# Minibinder variants against a Burkholderiaceae DUF2489 protein

The target is a DUF2489 domain-containing protein from Burkholderiaceae.

Target sequence: MKIPEGIRNEALWRKRCRKIHARAKDLLEGRLGIVETARAIRLLAIWTRVESEPEFQLFGAIDRETRYLPVGAVRAYWMPEALAREDVFIGAAENLWRDRAIAAAETLVERYEWALKRMVTNG

Starting binder sequence: MSEETRKAIIEIKATNILINFEVDFKEMFLDDLSDGDISTEDVIEEGKEAYERHLKAVLKQIEALQ

A model of the two together, with the target as the first chain:
Amino acid sequence: MKIPEGIRNEALWRKRCRKIHARAKDLLEGRLGIVETARAIRLLAIWTRVESEPEFQLFGAIDRETRYLPVGAVRAYWMPEALAREDVFIGAAENLWRDRAIAAAETLVERYEWALKRMVTNG
Amino acid sequence: MSEETRKAIIEIKATNILINFEVDFKEMFLDDLSDGDISTEDVIEEGKEAYERHLKAVLKQIEALQ
């Protein structure tokens, strides 16, 4: 994997690549929802300058359609009854995008496996 | 639906989009700052550029709510 043009800090870029792998794996293993994964991966794609690649375009599309929904850390600022109503819409988005998101996450786990090698040689 | 109600819904969605962006970015930024292997200066410098690019994309999404 080649460092994108405009990235000044290789170590930080590698850490973000490890996060892409980790979020995709979290999705596949059921630790993270599809909407929350898409939001995290969209942010990481911007930082690593891979927004144009097909898998990141998919997660970008999911995030663009769902960005106003309360997933992740922001839920702590919401009233429980409001979250209950919004969870209906979150669930619908999860069902709509599930198959494509899983396929993209499987691709990203394999594509970013290289990023874990740095953890083994950590100095 | 009244025009007042429609505008209020759009404003709520736009507010949620901005809050979600700020909270998510803050969490990632703070996690990067806590990494002892990466200098604080590098995290701040790279973060400024990424923030600007992401904010521009978010503002386009908000404009599209109209």
């Amino acid at each position: 994997m080649k460092i994108p043009e405009g990235i000044r800090n290789e170590a930080l870029w590698r850490k973000r690549c490890r996060k892409i792998h980790a979020r995709a794996k979290d999705l596949l293993e059921g630790r993270l929802g599809i909407v929350e994964t898409a939001r995290a991966i969209r942010l990481l794609a911007i930082w690593t300058r891979v927004e144009s690649e097909p898998e990141f375009q998919l997660f970008g599309a999911i995030d663009r359609e769902t960005r106003y929904l309360p997933v992740g850390a922001v839920r702590a600022y919401w009233m429980p009854e409001a979250l209950a109503r919004e969870d209906v819409f979150i669930g619908a988005a999860e069902n709509l995008w599930r198959d494509r998101a899983i396929a993209a996450a499987e691709t990203l786990v394999e594509r970013y496996e290289w990023a874990l090698k740095r953890m083994v040689t950590n100095g | 639906m009244s025009e007042e109600t429609r505008k209020a819904i759009i404003e709520i969605k736009a507010t949620n989009i901005l809050i979600n962006f700020e909270v998510d970015f803050k969490e990632m930024f703070l996690d990067d700052l806590s990494d002892g292997d990466i200098s604080t200066e590098d995290v701040i410098e790279e973060g400024k550029e990424a923030y600007e690019r992401h904010l521009k994309a978010v503002l386009k999404q908000i404009e599209a709510l109209q």

All structures and binding changes here are computed rather than measured, with each variant judged by how a structure prediction model scores its interface.

Trial 1. I17M replaces an isoleucine in the binder's first helix that rests against target Arg67 and Tyr68. Predicted affinity is far lower than for the starting design, which remains the current lead. The variant cannot be placed reliably on the target; the site may prefer a compact, branched side chain to flexible methionine.

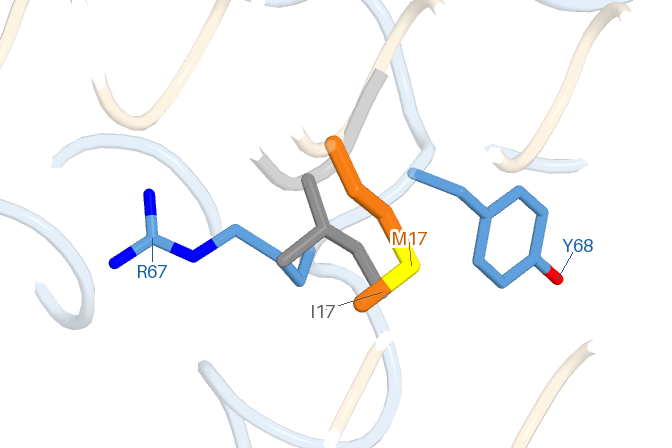
I17M beside target Arg67 and Tyr68, with the old side chain in gray, the new one in orange and target residues in blue. Dashes in these pictures mark polar contacts in a single prediction; the text follows the consensus of the predictions, so the two can differ.

Trial 2. N20Y changes a first-helix asparagine that hydrogen bonds to the backbone of target Arg67 and Leu69 and touches Arg39 and Val74. The edit is predicted to impair binding. No dependable pose emerges, but a bulky tyrosine probably cannot reproduce the small amide's backbone bonds.

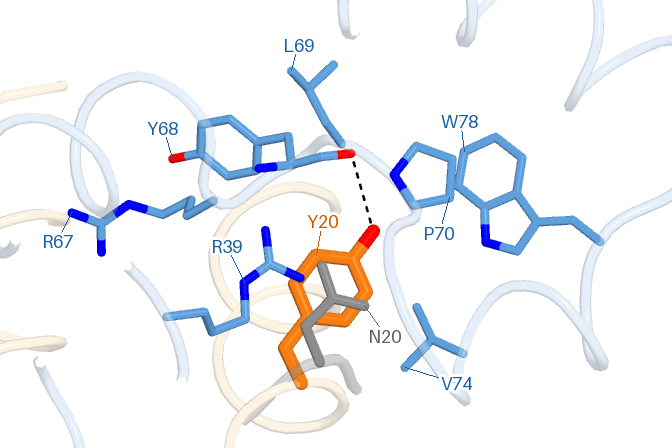
N20Y among target residues including Arg39, Arg67, Leu69 and Val74.

Trial 3. E45L and R53F alter the binder's second helix together. Glu45 forms a salt bridge with target Arg8, while Arg53 pairs with target Glu51, bonds to the Ile46 backbone and lies against Ile46 and Arg49. The variant is far inferior by the score, and its placement is uncertain. Hydrophobic side chains cannot keep either salt bridge, a plausible cause, though neither edit can be blamed individually.

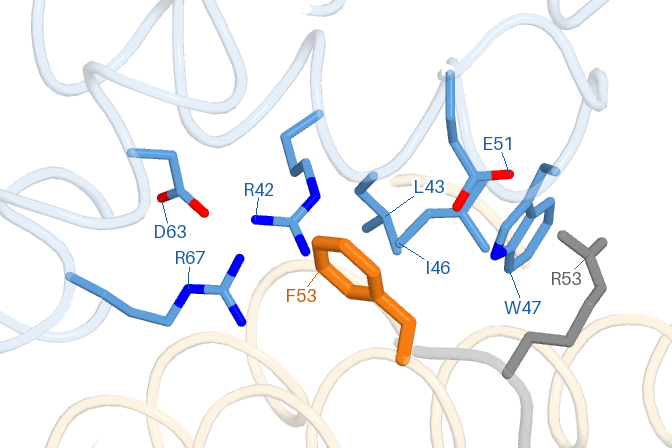
R53F laid onto the earlier design's pose, near target Ile46, Trp47 and Glu51.

Trial 4. I19F puts an aromatic ring on the first helix, where isoleucine only grazes target Val74. Predicted affinity is much higher, and the variant becomes the current lead. Phe19 meets both Val74 and Tyr77 of the target, and this added hydrophobic contact may help in this version of the binder. Other contacts shift too: binder Glu46 settles against target Arg8, while binder Asp31, Asp32 and Asp35 lose some interactions with target Lys15 and Lys19.

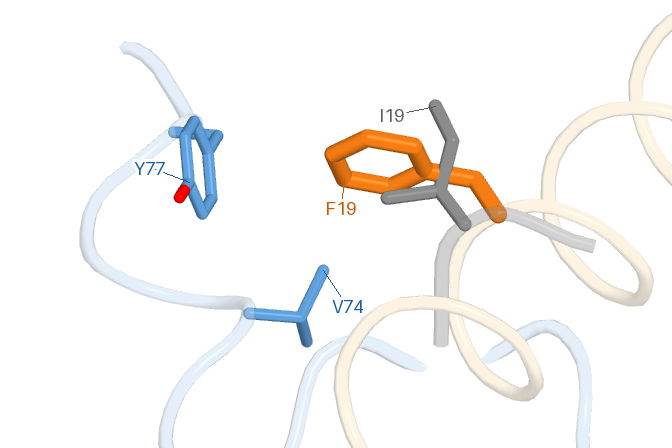
I19F with target Val74 and Tyr77.

Trial 5. A50N enlarges a second-helix alanine that sits against target Trp47. This edit is predicted to impair binding severely. The model finds no trustworthy pose, so the cause is unclear; a larger, polar residue may fit poorly among the binder's present side chains.

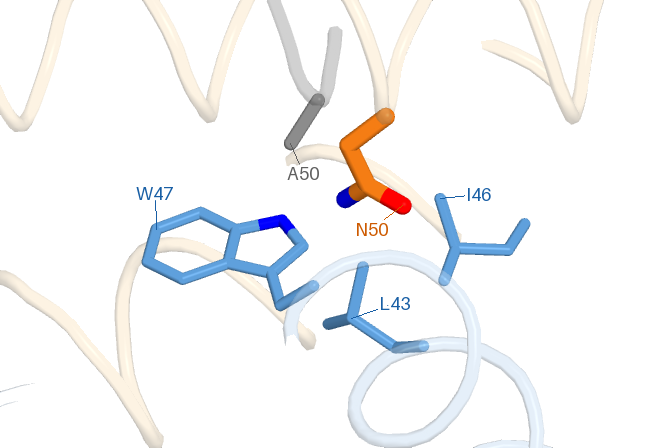
A50N laid onto the earlier design's pose, with target Leu43, Ile46 and Trp47.

Trial 6. E46Q neutralizes a second-helix glutamate that bonds to the backbone of target Arg8 and Asn9 and touches Arg8 and Leu12. By the score, the result is far inferior to the current lead, with no reliable pose. Glutamine is nearly the same size, which suggests that negative charge matters beside this arginine-rich stretch of the target.

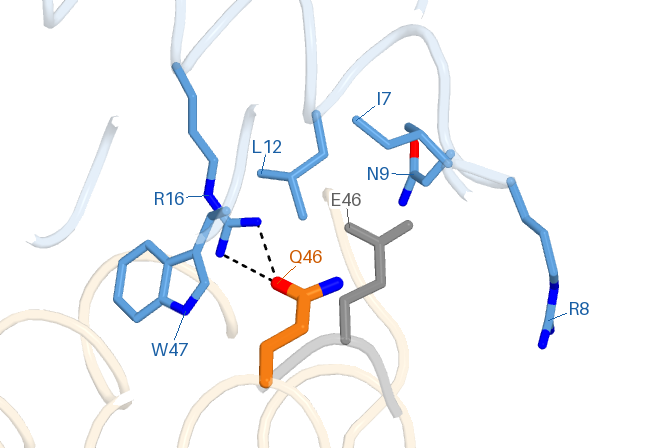
E46Q near target Arg8, Asn9, Leu12 and Arg16.

Trial 7. M28E introduces an acid where a first-helix methionine lies against target Leu43, Leu44 and Trp47. Predicted affinity is about the same, and the edit is not kept. Glu28 retains the contact with target Leu43 and forms a salt bridge with Lys19, which may offset the lost hydrophobic packing.

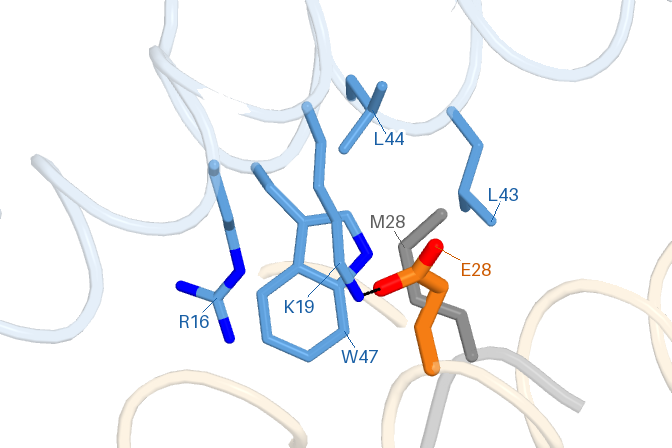
M28E with target Lys19, Leu43, Leu44 and Trp47.

Trial 8. S39D changes a serine in the loop between the binder's helices that has no consistent contact with the target. Predicted affinity is much lower, and the binder's position becomes uncertain. Interface contacts do not explain this result, although an effect on the loop's shape is possible.

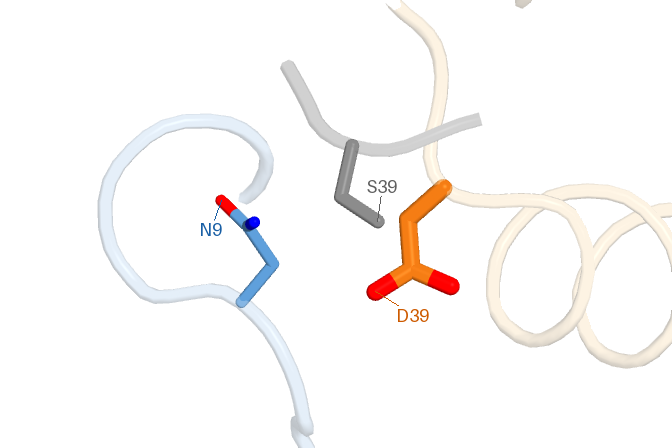
S39D laid onto the earlier design's pose, with target Asn9.

Trial 9. E27Y replaces a first-helix glutamate that just brushes target Ala73. The variant is inferior by the score. Tyr27 makes fuller contact with that alanine, so the contacts offer no clear reason for the decline.

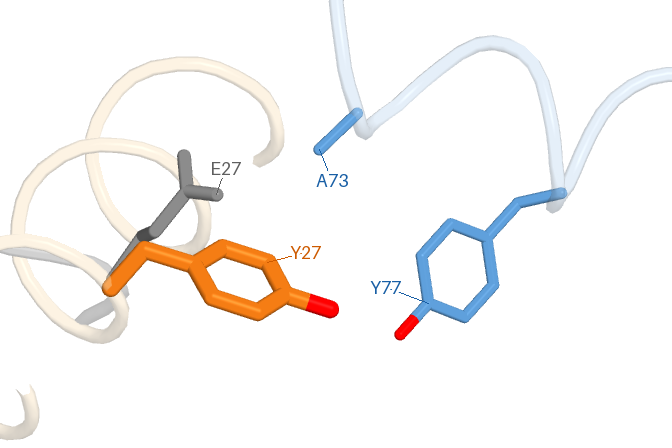
E27Y beside target Ala73 and Tyr77.

Trial 10. D35Q removes the charge from a binder loop residue that forms a salt bridge with target Lys15. The edit is predicted to impair binding. Gln35 still touches the lysine, but neutral contact seems a poor substitute for the charge pair, even though binder Asp24 gains a salt bridge with target Arg39.

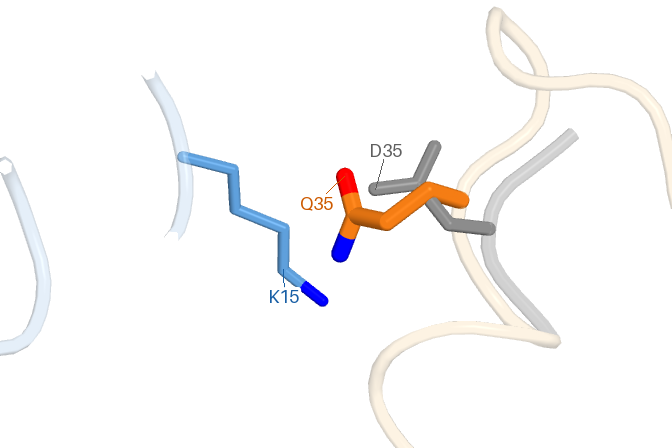
D35Q next to target Lys15.

Trial 11. Q61D acts near the end of the second helix, where glutamine hydrogen bonds to target Arg42 and to the backbone of Arg64, against which it also rests. The variant is superior by the score and becomes the current lead. Asp61 forms a salt bridge with target Arg42, an attraction that probably outweighs the nearby negative charge of target Asp63.

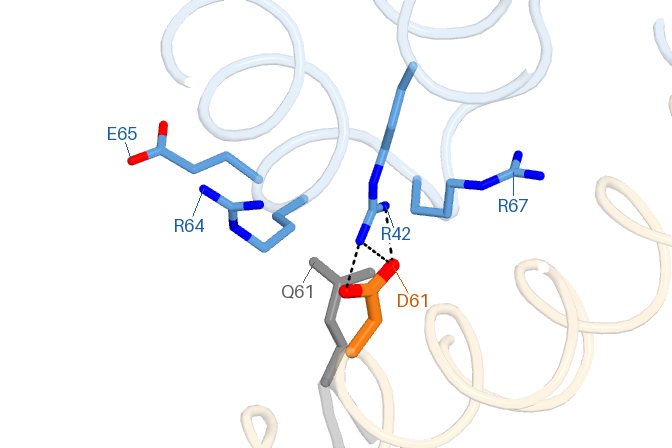
Q61D with target Arg42, Arg64 and Arg67.

Trial 12. E46D and A50N come together on the second helix. In the current lead, Glu46 bonds to the backbone of target Arg8 and Asn9 and touches Asn9 and Leu12, while binder Ala50 meets target Trp47. The pair is predicted to improve binding, and both edits are carried forward. Asp46 stays against target Leu12 and trades the backbone bonds for a salt bridge with Arg16; binder Asn50 keeps the tryptophan contact. Since A50N alone fared badly in trial 5, the shorter acid one turn away may help accommodate it. However, Asp61 is also now present, and E46D has no separate test.

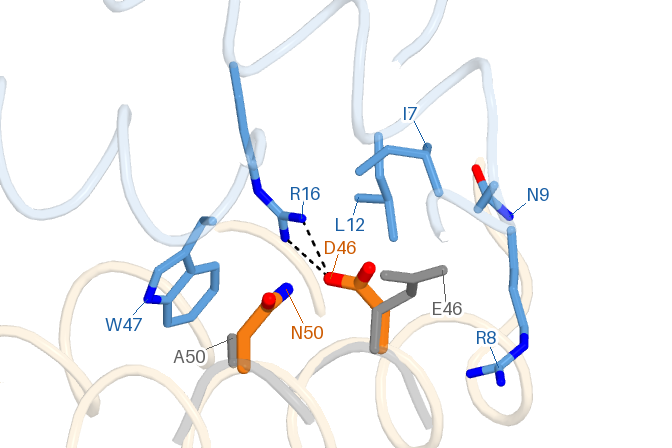
E46D and A50N near target Arg8, Asn9, Leu12, Arg16 and Trp47.

Trial 13. N20L swaps in a similarly sized hydrophobic residue for the first-helix asparagine that bonds to the backbone of target Arg67 and Leu69 and touches Val74. Predicted affinity is lower. Leu20 leans on target Arg39 without those bonds, and binder Asp24 loses its salt bridge with target Arg67. Together with N20Y, this suggests that the position needs the amide's hydrogen bonds.

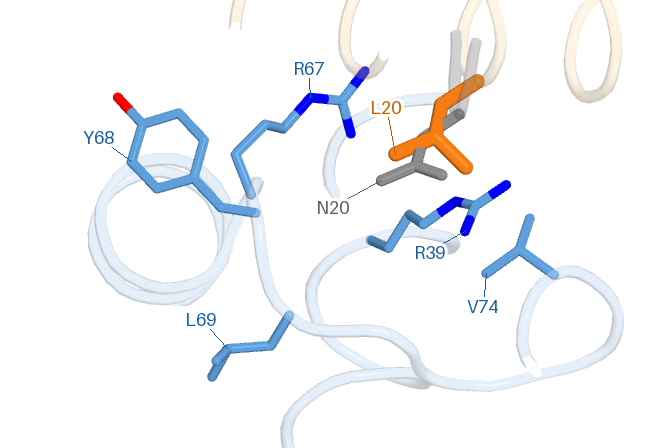
N20L with target Arg39, Arg67, Leu69 and Val74.

Trial 14. D32L replaces an aspartate late in the first helix that touches target Leu12 and forms salt bridges with Lys15 and Arg16. The variant is far inferior by the score. Leu32 merely rests against target Lys15, so losing both charge pairs is the likely cost.

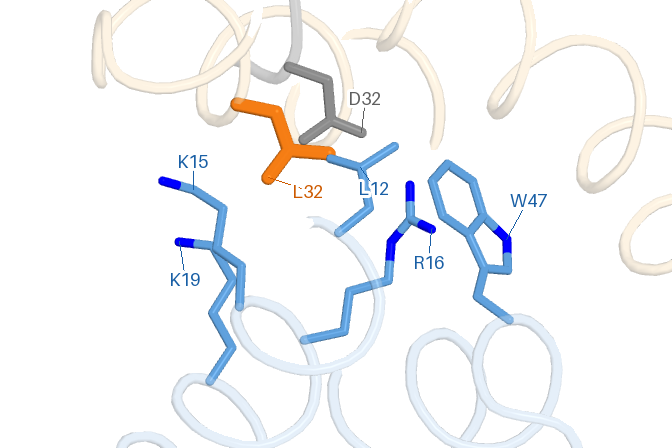
D32L near target Leu12, Lys15 and Arg16.

Trial 15. H54Q changes a second-helix histidine lying against target Leu43 and Ile46. The score is essentially unchanged, so the current lead stands. Gln54 keeps the contact with target Leu43 and exchanges the one with Ile46 for a hydrogen bond to Trp47, apparently an even trade.

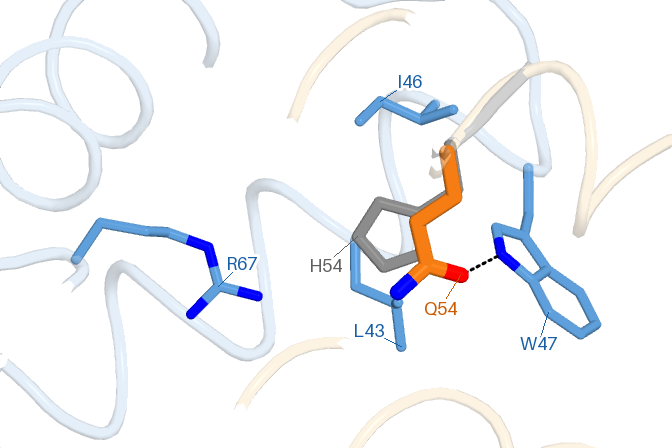
H54Q with target Leu43, Ile46 and Trp47.

Trial 16. N16R lengthens a first-helix residue that touches target Tyr68 and bonds to its backbone. Predicted affinity holds about level, and the edit is not retained. Arg16 of the binder lies along target Tyr68 and Trp78 and forms a salt bridge with Glu86. These gains may be cancelled by the loss of the position's backbone bond and of the one from binder Asn20 to target Leu69.

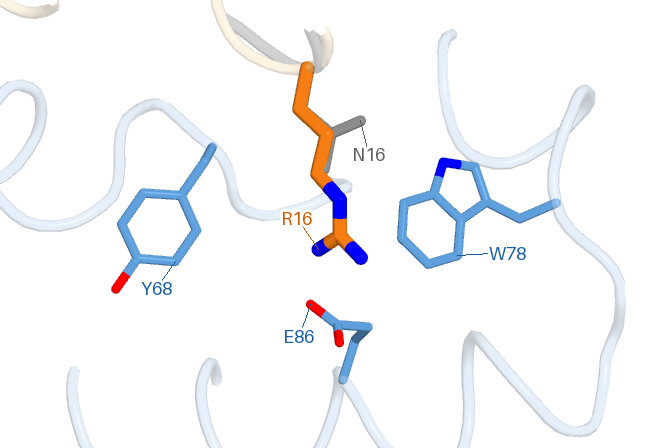
N16R with target Tyr68, Trp78 and Glu86.

Trial 17. F19I restores the starting isoleucine in place of the first-helix ring that contacts target Val74 and Tyr77. The variant is comparable by the score, and Phe19 stays in the current lead. Ile19 again only skims target Val74, while binder Asp31 regains a backbone hydrogen bond to target Lys15. The contrast with trial 4 suggests that the ring matters less once the edits at positions 46, 50 and 61 are present.

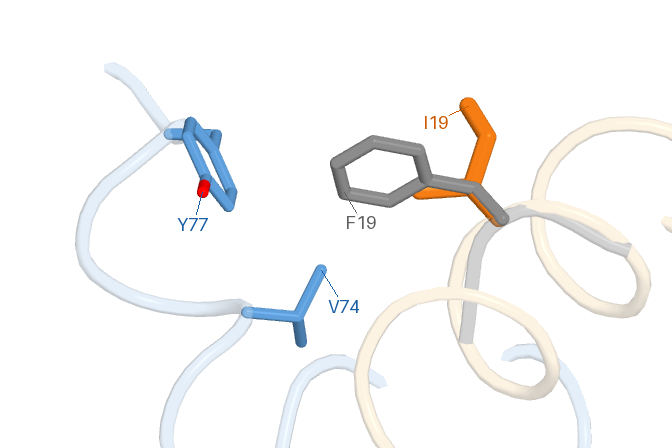
F19I beside target Val74 and Tyr77.

Trial 18. E49D shortens a second-helix acid that pairs with target Arg49. Predicted binding is much the same, and the edit is not adopted. Asp49 preserves the salt bridge, so charge may matter more than length here, even though binder Arg53 loses its pairing with target Glu51.

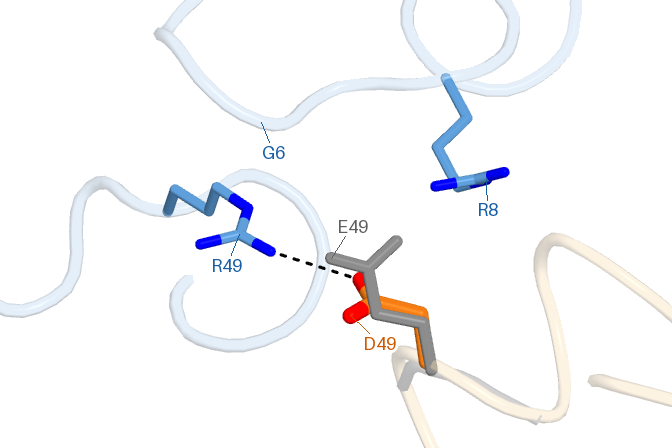
E49D with target Gly6, Arg8 and Arg49.

Trial 19. D31E and D32M change neighboring first-helix acids. Asp31 forms salt bridges with target Lys15 and Lys19; Asp32 pairs with target Lys15 and Arg16 and touches Leu12. Together the edits are predicted to impair binding. Glu31 keeps only the bridge to target Lys19, and Met32 only the contact with target Leu12. Lost charge pairing is a likely cause, as with D32L, but the two edits' effects cannot be separated.

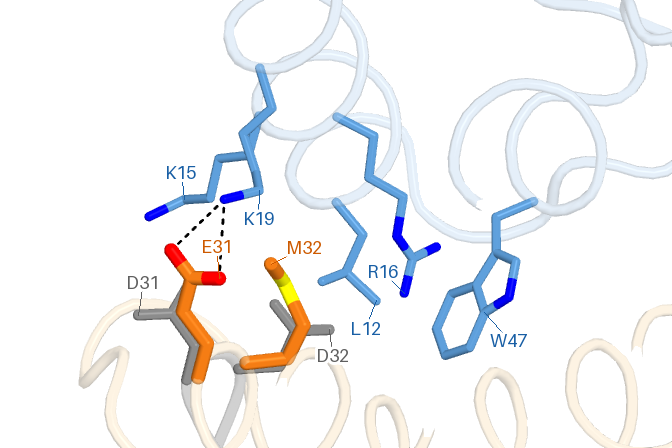
D31E and D32M near target Leu12, Lys15, Arg16 and Lys19.

The best design overall is the one from trial 12, carrying I19F, E46D, A50N and Q61D. Its predicted affinity is far higher than that of the starting design, and its interface is modelled with confidence.

Final binder sequence: MSEETRKAIIEIKATNILFNFEVDFKEMFLDDLSDGDISTEDVIEDGKENYERHLKAVLKDIEALQ

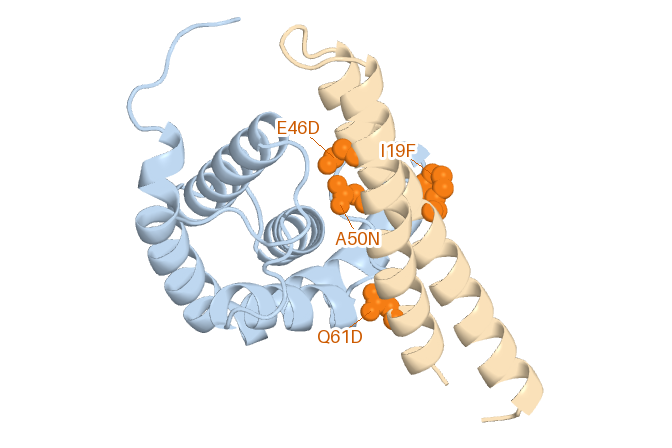
The whole final complex, with the target in pale blue, the binder in pale orange and the side chains that differ from the start as orange spheres.

Against this target, the predictions favor acidic side chains facing its lysines and arginines. Binder Asp31, Asp32, Asp35 and Asp46 engage the target patch of Lys15, Arg16 and Lys19, while Asp61 pairs with target Arg42 and either acid at position 49 serves target Arg49. Along the target stretch from Arg67 to Tyr77, they favor a branched Ile17 and a hydrogen-bonding Asn20 on the binder, plus an aromatic Phe19 whose benefit depends on the rest of the sequence. Binder positions 16, 28 and 54 each tolerate a replacement that exchanges one interaction for another.

The predictions disfavor removing the charge at binder positions 32, 35 or 46, placing leucine or tyrosine at 20, and making 45 and 53 hydrophobic together. Methionine at 17, tyrosine at 27 and aspartate at 39 also lower predicted affinity. Asparagine at 50 is supported only in the company of Asp46 and Asp61, so these binder residues are best kept together.